# Editing a minibinder against an archaeal DUF3303 protein

The target was the DUF3303 domain-containing protein from Candidatus Bathyarchaeota archaeon.

Target sequence: MRYIAFWELDMGDMAKVVEKMKTRKKRLKTVLPPHGIGGQPKGFTIFETDREQDLVDYVAHYGPELRIKVYPIWESSKTIAAWEAANK

Starting binder sequence: SNNEEVKLGVSEEEMEKIARELMEMYPEAKEKEENGEDDEDSIDIDDIEMLMHFAMAYLQALRQ

Modelled complex:
Amino acid sequence: MRYIAFWELDMGDMAKVVEKMKTRKKRLKTVLPPHGIGGQPKGFTIFETDREQDLVDYVAHYGPELRIKVYPIWESSKTIAAWEAANK
Amino acid sequence: SNNEEVKLGVSEEEMEKIARELMEMYPEAKEKEENGEDDEDSIDIDDIEMLMHFAMAYLQALRQ
């Protein structure tokens, strides 16, 4: 399943987050490399995984310093197809 | 761990040190990812890129 992850931090926590990065054990399959939201210490990436545990591990590893919000995403055509099937 | 809004307390010198550390890790991580040689002990290139973005954007803002 494909996900978007939004991340942000307070800049005073950068050193702590860097140390946490060095100990992260699991890699997610990247769909879109990291993109920054201009003028803010915020950004996002898009990745895929079939395991809910990967999402839990991602958020738990970096919290609370790096705040990560993860949402499932899909092409709008899938929503349209589901609506058409339900409304026939 | 902090739960309050942090003032600008990170000096340019501290952030530049962080940025240099990230820049030193990046080439090897990128090469391993491109060659499919990364494993569970490899630093995730996406995390390096994310933190490099934060560090460099911060330094640019401080330097005007």

Nothing was measured experimentally; all structures and binding effects were computational predictions.

## Variant 1

With phenylalanine in place of Leu22 and glycine in place of Ala55, the binder was predicted to be far inferior. Leu22, in its second helix, had rested against target Val18 and Met21, while Ala55, in its third, had grazed target Met14. The variant could not be placed reliably on the target. Crowding by the ring or loosening of the helix by glycine may have contributed. The starting sequence remained the working design.

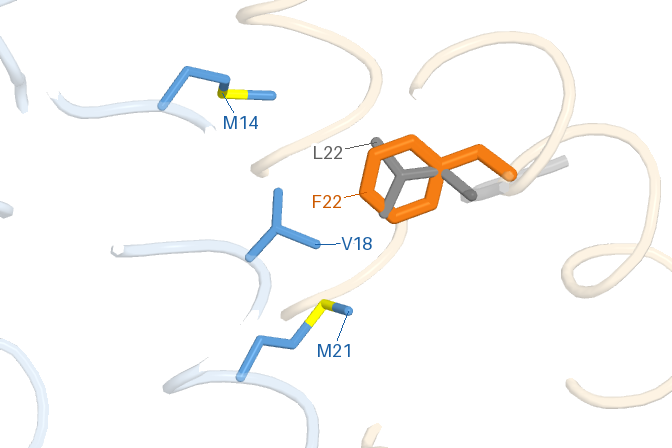
Phenylalanine in place of Leu22, with the old side chain gray, the new one orange and target Met14, Val18 and Met21 blue. Only one of the repeated predictions is pictured each time, with dashes for its possible hydrogen bonds; a bond that most other predictions lack is treated as absent in the text.

## Variant 2

The takeaway for asparagine in place of Asp46 and leucine in place of Phe54: predicted binding held about steady. Both edits lay in the third helix. Asparagine preserved the hydrogen bond to target Thr30, suggesting that this bond needed no charge. Leucine still met target Trp7, Leu9, Met14 and Pro41, although it gave up Met11 and Lys42. Neither edit was kept.

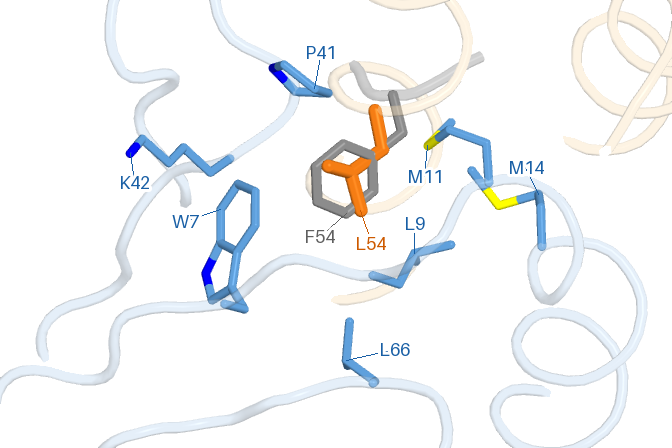
Leucine in place of Phe54, with target residues including Trp7, Leu9, Met14 and Pro41.

## Variant 3

Binding after isoleucine in place of Val10, asparagine in place of Asp41 and tryptophan in place of His53: improved, by prediction. In the binder's loops, position 10 shifted from target Gly12 to the greasier Met11, and Asn41 brushed target Lys25. Tryptophan, in the third helix, lay against target Gly36 as histidine had. Binder Leu8 also gained a backbone hydrogen bond with target Gly12. No single edit could be credited, and all three entered the working design.

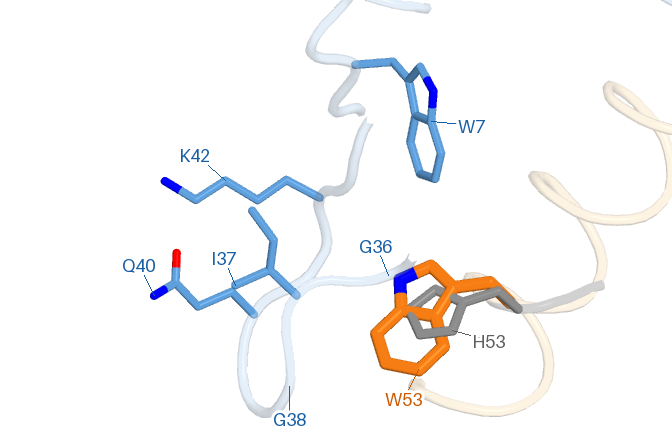
Tryptophan in place of His53, with target residues including Gly36, Ile37 and Gly38.

## Variant 4

For glutamine in place of Leu22, arginine in place of Asp39 and glycine in place of Trp53, the computed consequence was far worse binding. No dependable complex emerged. Plausibly, glutamine was too polar beside target Val18 and Met21, arginine in the loop repelled target Lys26, or glycine cost both helix stability and the packing against target Gly36. The edits were discarded.

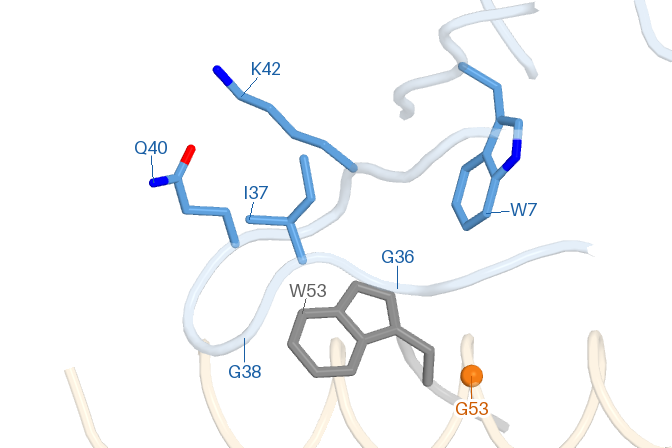
Glycine in place of Trp53, with target residues including Trp7 and Gly36.

## Variant 5

Once isoleucine in place of Met15 and leucine in place of Ala55 were introduced, the modelled binder became weaker. Position 15, in the second helix, kept target Met11 but lost Met14, which Leu55 now pressed against. The backbone bond to target Gly12 vanished, as did the contact between binder Phe54 and target Met11. The reshaped side chains may have disturbed the fit around these methionines, and neither was retained.

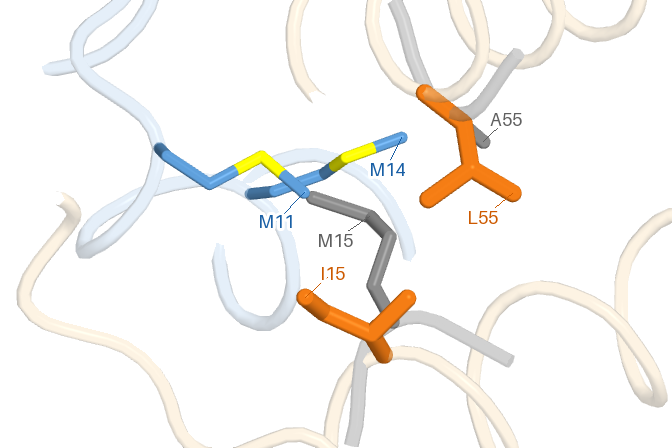
Isoleucine in place of Met15 and leucine in place of Ala55, with target Met11 and Met14.

## Variant 6

Incorporating tyrosine in place of Glu33 and alanine in place of Asp46 reduced predicted affinity. Glu33, in the second helix, had lightly touched target Lys26, whereas tyrosine skimmed target Thr30. Alanine kept target Pro34 but could not hydrogen-bond to Thr30. Losing either that bond or an acid near the lysine could have mattered. The working design was unchanged.

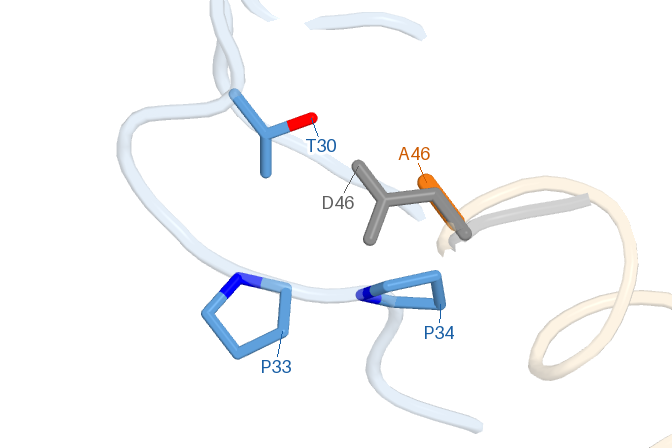
Alanine in place of Asp46, with target Thr30, Pro33 and Pro34.

## Variant 7

With alanine in place of Leu8 and glutamate in place of Asp44 installed, the binder was computed to be inferior. Position 8, in the first helix, kept its backbone bond to target Gly12. Loop residue Asp44 had formed a salt bridge with target Arg24 and leaned on Lys26, but glutamate made only glancing contacts there. The same charge on a longer side chain apparently fitted less well, though trimming Leu8 may also have mattered. Both edits were dropped.

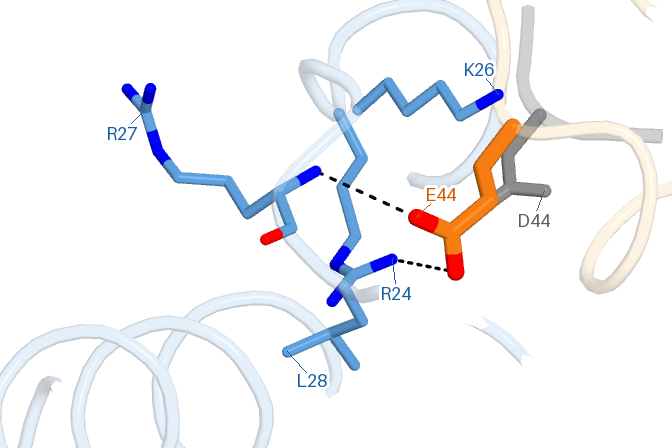
Glutamate in place of Asp44, with target Arg24, Lys26, Arg27 and Leu28.

## Variant 8

The takeaway for valine in place of Ile18 and histidine in place of Phe54: predicted binding deteriorated sharply. Valine, in the second helix, still met target Met14 and Ala15. Histidine hydrogen-bonded to the backbone of target Trp7 and Pro41 but stopped packing against Trp7, Glu8 and Met14, and the binder lost its bond to target Gly12. A polar ring probably suited this largely hydrophobic pocket poorly. The working design stood.

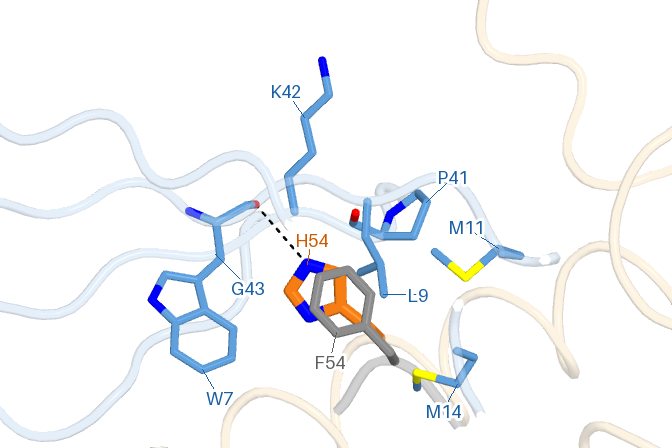
Histidine in place of Phe54, with target residues including Trp7, Met14 and Pro41.

## Variant 9

Binding after tyrosine in place of Ile43 and leucine in place of Phe54: reduced, by prediction. Tyrosine, in the loop before the third helix, kept target Met21 and added Lys22. Leucine held the pocket's hydrophobic residues but lost target Glu8 and Lys42. Because leucine had been tolerated in variant 2, tyrosine was the likelier cause, although its contacts did not show why. Neither edit went forward.

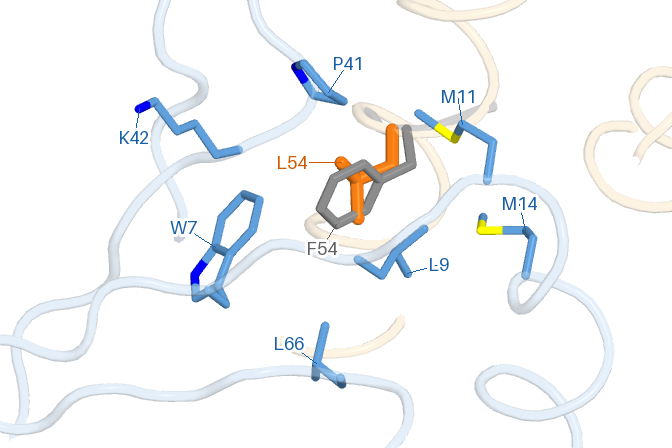
Leucine in place of Phe54, with target residues including Leu9, Met11 and Lys42.

## Variant 10

For methionine in place of Leu8 and valine in place of Asp47, the modelled consequence was worse binding. Asp47, in the third helix, had made a salt bridge with target Arg24 and a hydrogen bond to Tyr62. Valine sat against target Trp7, Met21 and Tyr62 but could supply neither polar link, and Met8 lacked the backbone bond to target Gly12. New contacts from binder Met50 and Trp53 evidently did not compensate, and the edits were set aside.

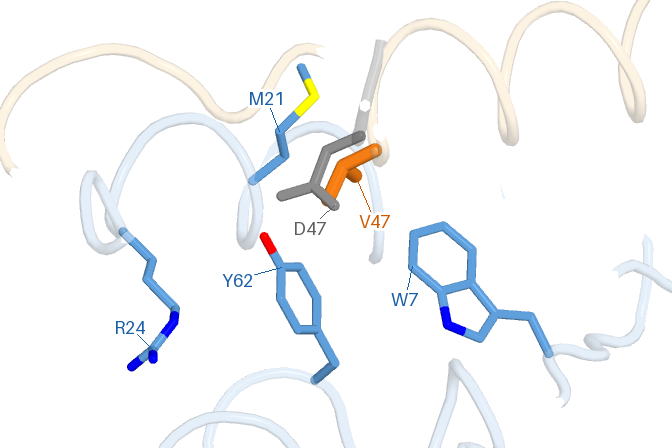
Valine in place of Asp47, with target Trp7, Met21, Arg24 and Tyr62.

## Variant 11

Once glutamate in place of Asn3 and valine in place of Phe54 were introduced, predicted binding was neither appreciably tighter nor weaker. Position 3, in the first helix, had no lasting contact either way. Valine retained target Leu9, Met11, Met14 and Pro41 but lost Trp7, Glu8 and Lys42. Meanwhile, binder Trp53 reached target Gly38 and bonded to the backbone of Gln40 and Lys42, perhaps offsetting the loss. The working design stayed the same.

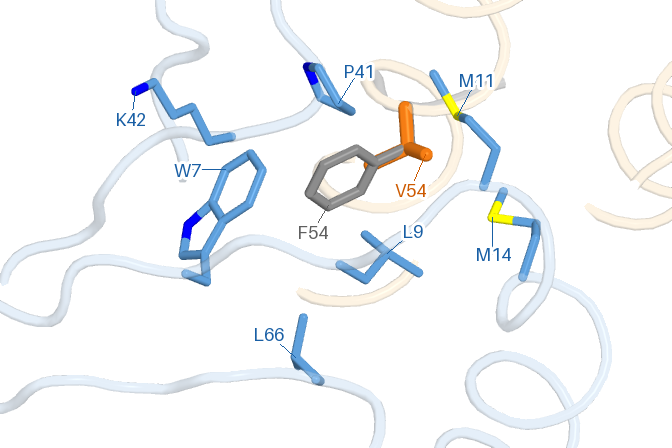
Valine in place of Phe54, with target residues including Leu9, Met11, Met14 and Pro41.

## Variant 12

Incorporating glutamine in place of Asp38 and tryptophan in place of Phe54 greatly reduced computed affinity. Glutamine removed a salt bridge between the binder's loop and target Lys26. Tryptophan reached target Leu66 and bonded to the backbone of Lys42 but lost Met11 and Met14, while binder Met50 parted from target Leu66. The ring may have been too large, though its effect could not be separated from the lost charge. Both edits were rejected.

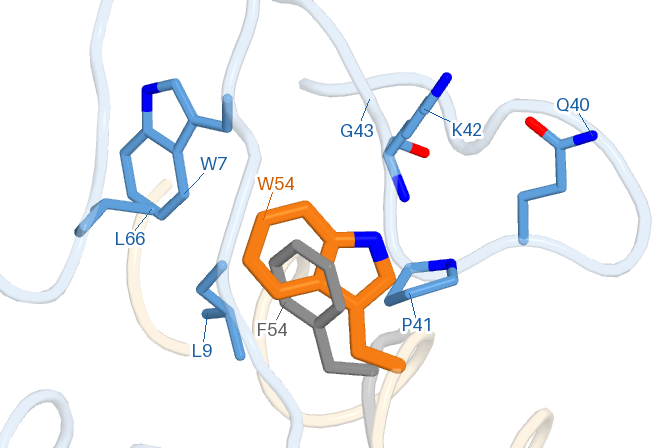
Tryptophan in place of Phe54, with target residues including Trp7, Lys42 and Leu66.

## Variant 13

With leucine in place of Met50 and isoleucine in place of Leu51 installed, the binder was expected to be inferior. Within the third helix, position 50 traded target Leu66 for Gly43 and Phe44, and position 51 traded target Val18 for Trp7. Binder Phe54 also lost target Met14. Since both edits preserved hydrophobicity, side-chain shape seemed to matter here. The original pair stayed.

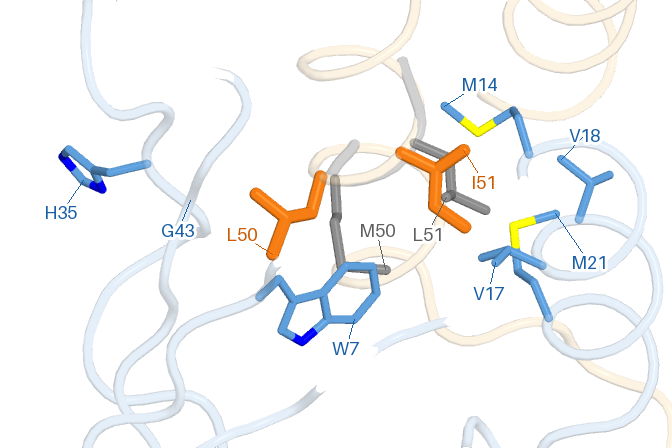
Isoleucine in place of Leu51 and leucine in place of Met50, with target residues including Trp7, Val18 and Met21.

## Variant 14

The takeaway for alanine in place of Asp46 and valine in place of Ala57: predicted binding improved. Ala57, in the third helix, had made no persistent contact, whereas valine reached target Met11, Gly39, Gln40 and Pro41. Alanine again gave up the hydrogen bond to target Thr30. As that edit had also appeared in the unfavorable variant 6, valine's added packing was the more probable source of the gain. Both joined the working design.

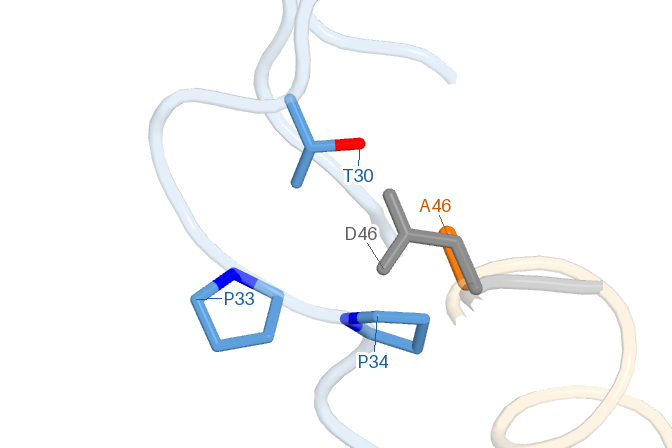
Alanine in place of Asp46, shown with target Thr30, Pro33 and Pro34.

## Variant 15

Binding after alanine in place of Pro27, aspartate in place of Asn41 and histidine in place of Trp53: reduced, by prediction. In the working design, Trp53 now covered target Trp7, Gly36, Ile37 and Gly38 and bonded to the backbone of Gln40 and Lys42. The smaller histidine lost Ile37, Gly38 and the Lys42 bond. Aspartate lost Asn41's hydrogen bond to target Lys25, while position 27, in the second helix, stayed out of the interface. Either reversal could have been costly, and no edit was kept.

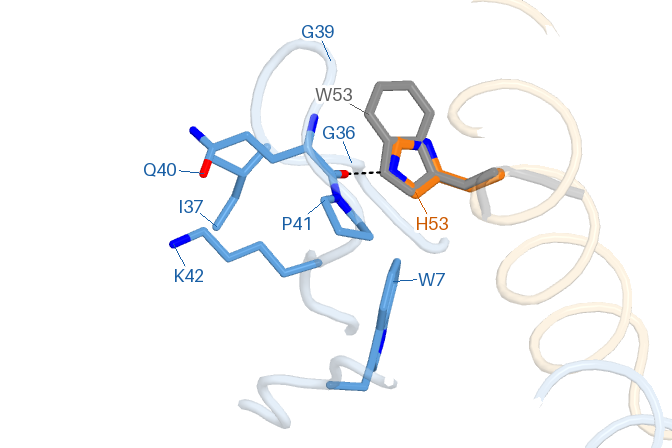
Histidine in place of Trp53, with target residues including Trp7, Gly36, Ile37 and Gln40.

## Variant 16

For threonine in place of Ser42 and valine in place of Phe54, the computed consequence was improved binding. Loop residue Ser42 had grazed target Arg24 and Lys26, and threonine grazed only Lys26. Valine kept target Leu9, Met11, Met14 and Pro41 but shed Trp7, Glu8 and Leu66. These losses did not explain the gain. Valine had been part of the neutral variant 11, so threonine or the changed surroundings may have helped. Both edits were carried forward.

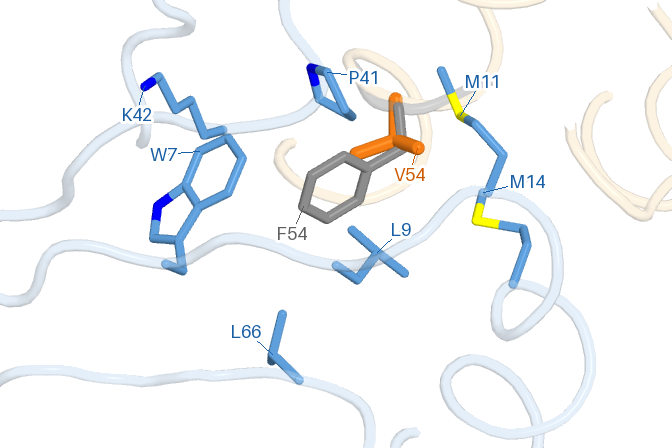
Valine in place of Phe54, with target residues including Trp7, Leu9, Pro41 and Leu66.

## Variant 17

Once aspartate in place of Glu33, aspartate in place of Glu49 and proline in place of Ala55 were introduced, the binder was predicted to be far weaker. Glu33 had formed a salt bridge with target Lys26, Glu49 had rested on target Pro34, and Ala55 had brushed target Met14. No trustworthy binding arrangement was found. Proline may have broken the third helix, although the shortened acids could also have contributed. The edits were abandoned.

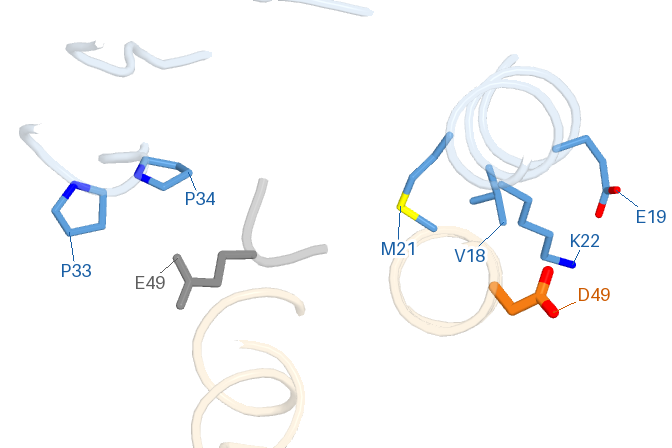
Aspartate in place of Glu49, laid onto the earlier design's pose, with target residues including Pro33 and Pro34.

## The resulting design

Variant 16 was the best overall, with far better predicted binding than the start. Its new residues were Ile10, Asn41, Thr42, Ala46, Trp53, Val54 and Val57.

Final binder sequence: SNNEEVKLGISEEEMEKIARELMEMYPEAKEKEENGEDDENTIDIADIEMLMWVAMVYLQALRQ

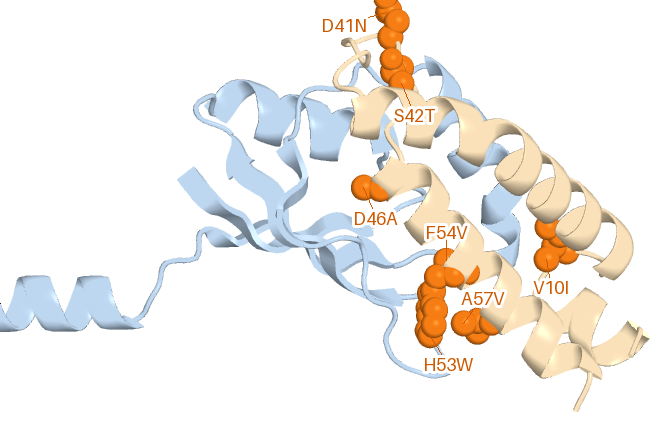
The final complex, with the target pale blue, the binder pale orange and side chains that differ from the start as orange spheres.

## What the predictions favored

The predictions favored a hydrophobic face on the binder's third helix. Met50 lay against target Trp7, Pro34 and Leu66, and Leu51 against target Met14, Val17, Val18 and Met21. A broad tryptophan at 53 covered target Gly36 to Gly38, and valine at 57 reached target Met11. Position 54 accepted phenylalanine or a smaller nonpolar side chain such as valine.

Polar links bordered this face. The favored design paired binder Asp47 with target Arg24 and Tyr62, and binder acids at 33, 38 and 40 with target Lys26 or Arg27. It also kept the hydrogen bond from Asn41 to target Lys25 and the backbone bond from Leu8 to target Gly12.

Because edits always came in groups, the cautions were inferences. The predictions disfavored variants with histidine or tryptophan at binder position 54, smaller residues at 53, glycine, leucine or proline at 55, replacements for Leu22, a longer acid at 44, or loss of the acid at 47.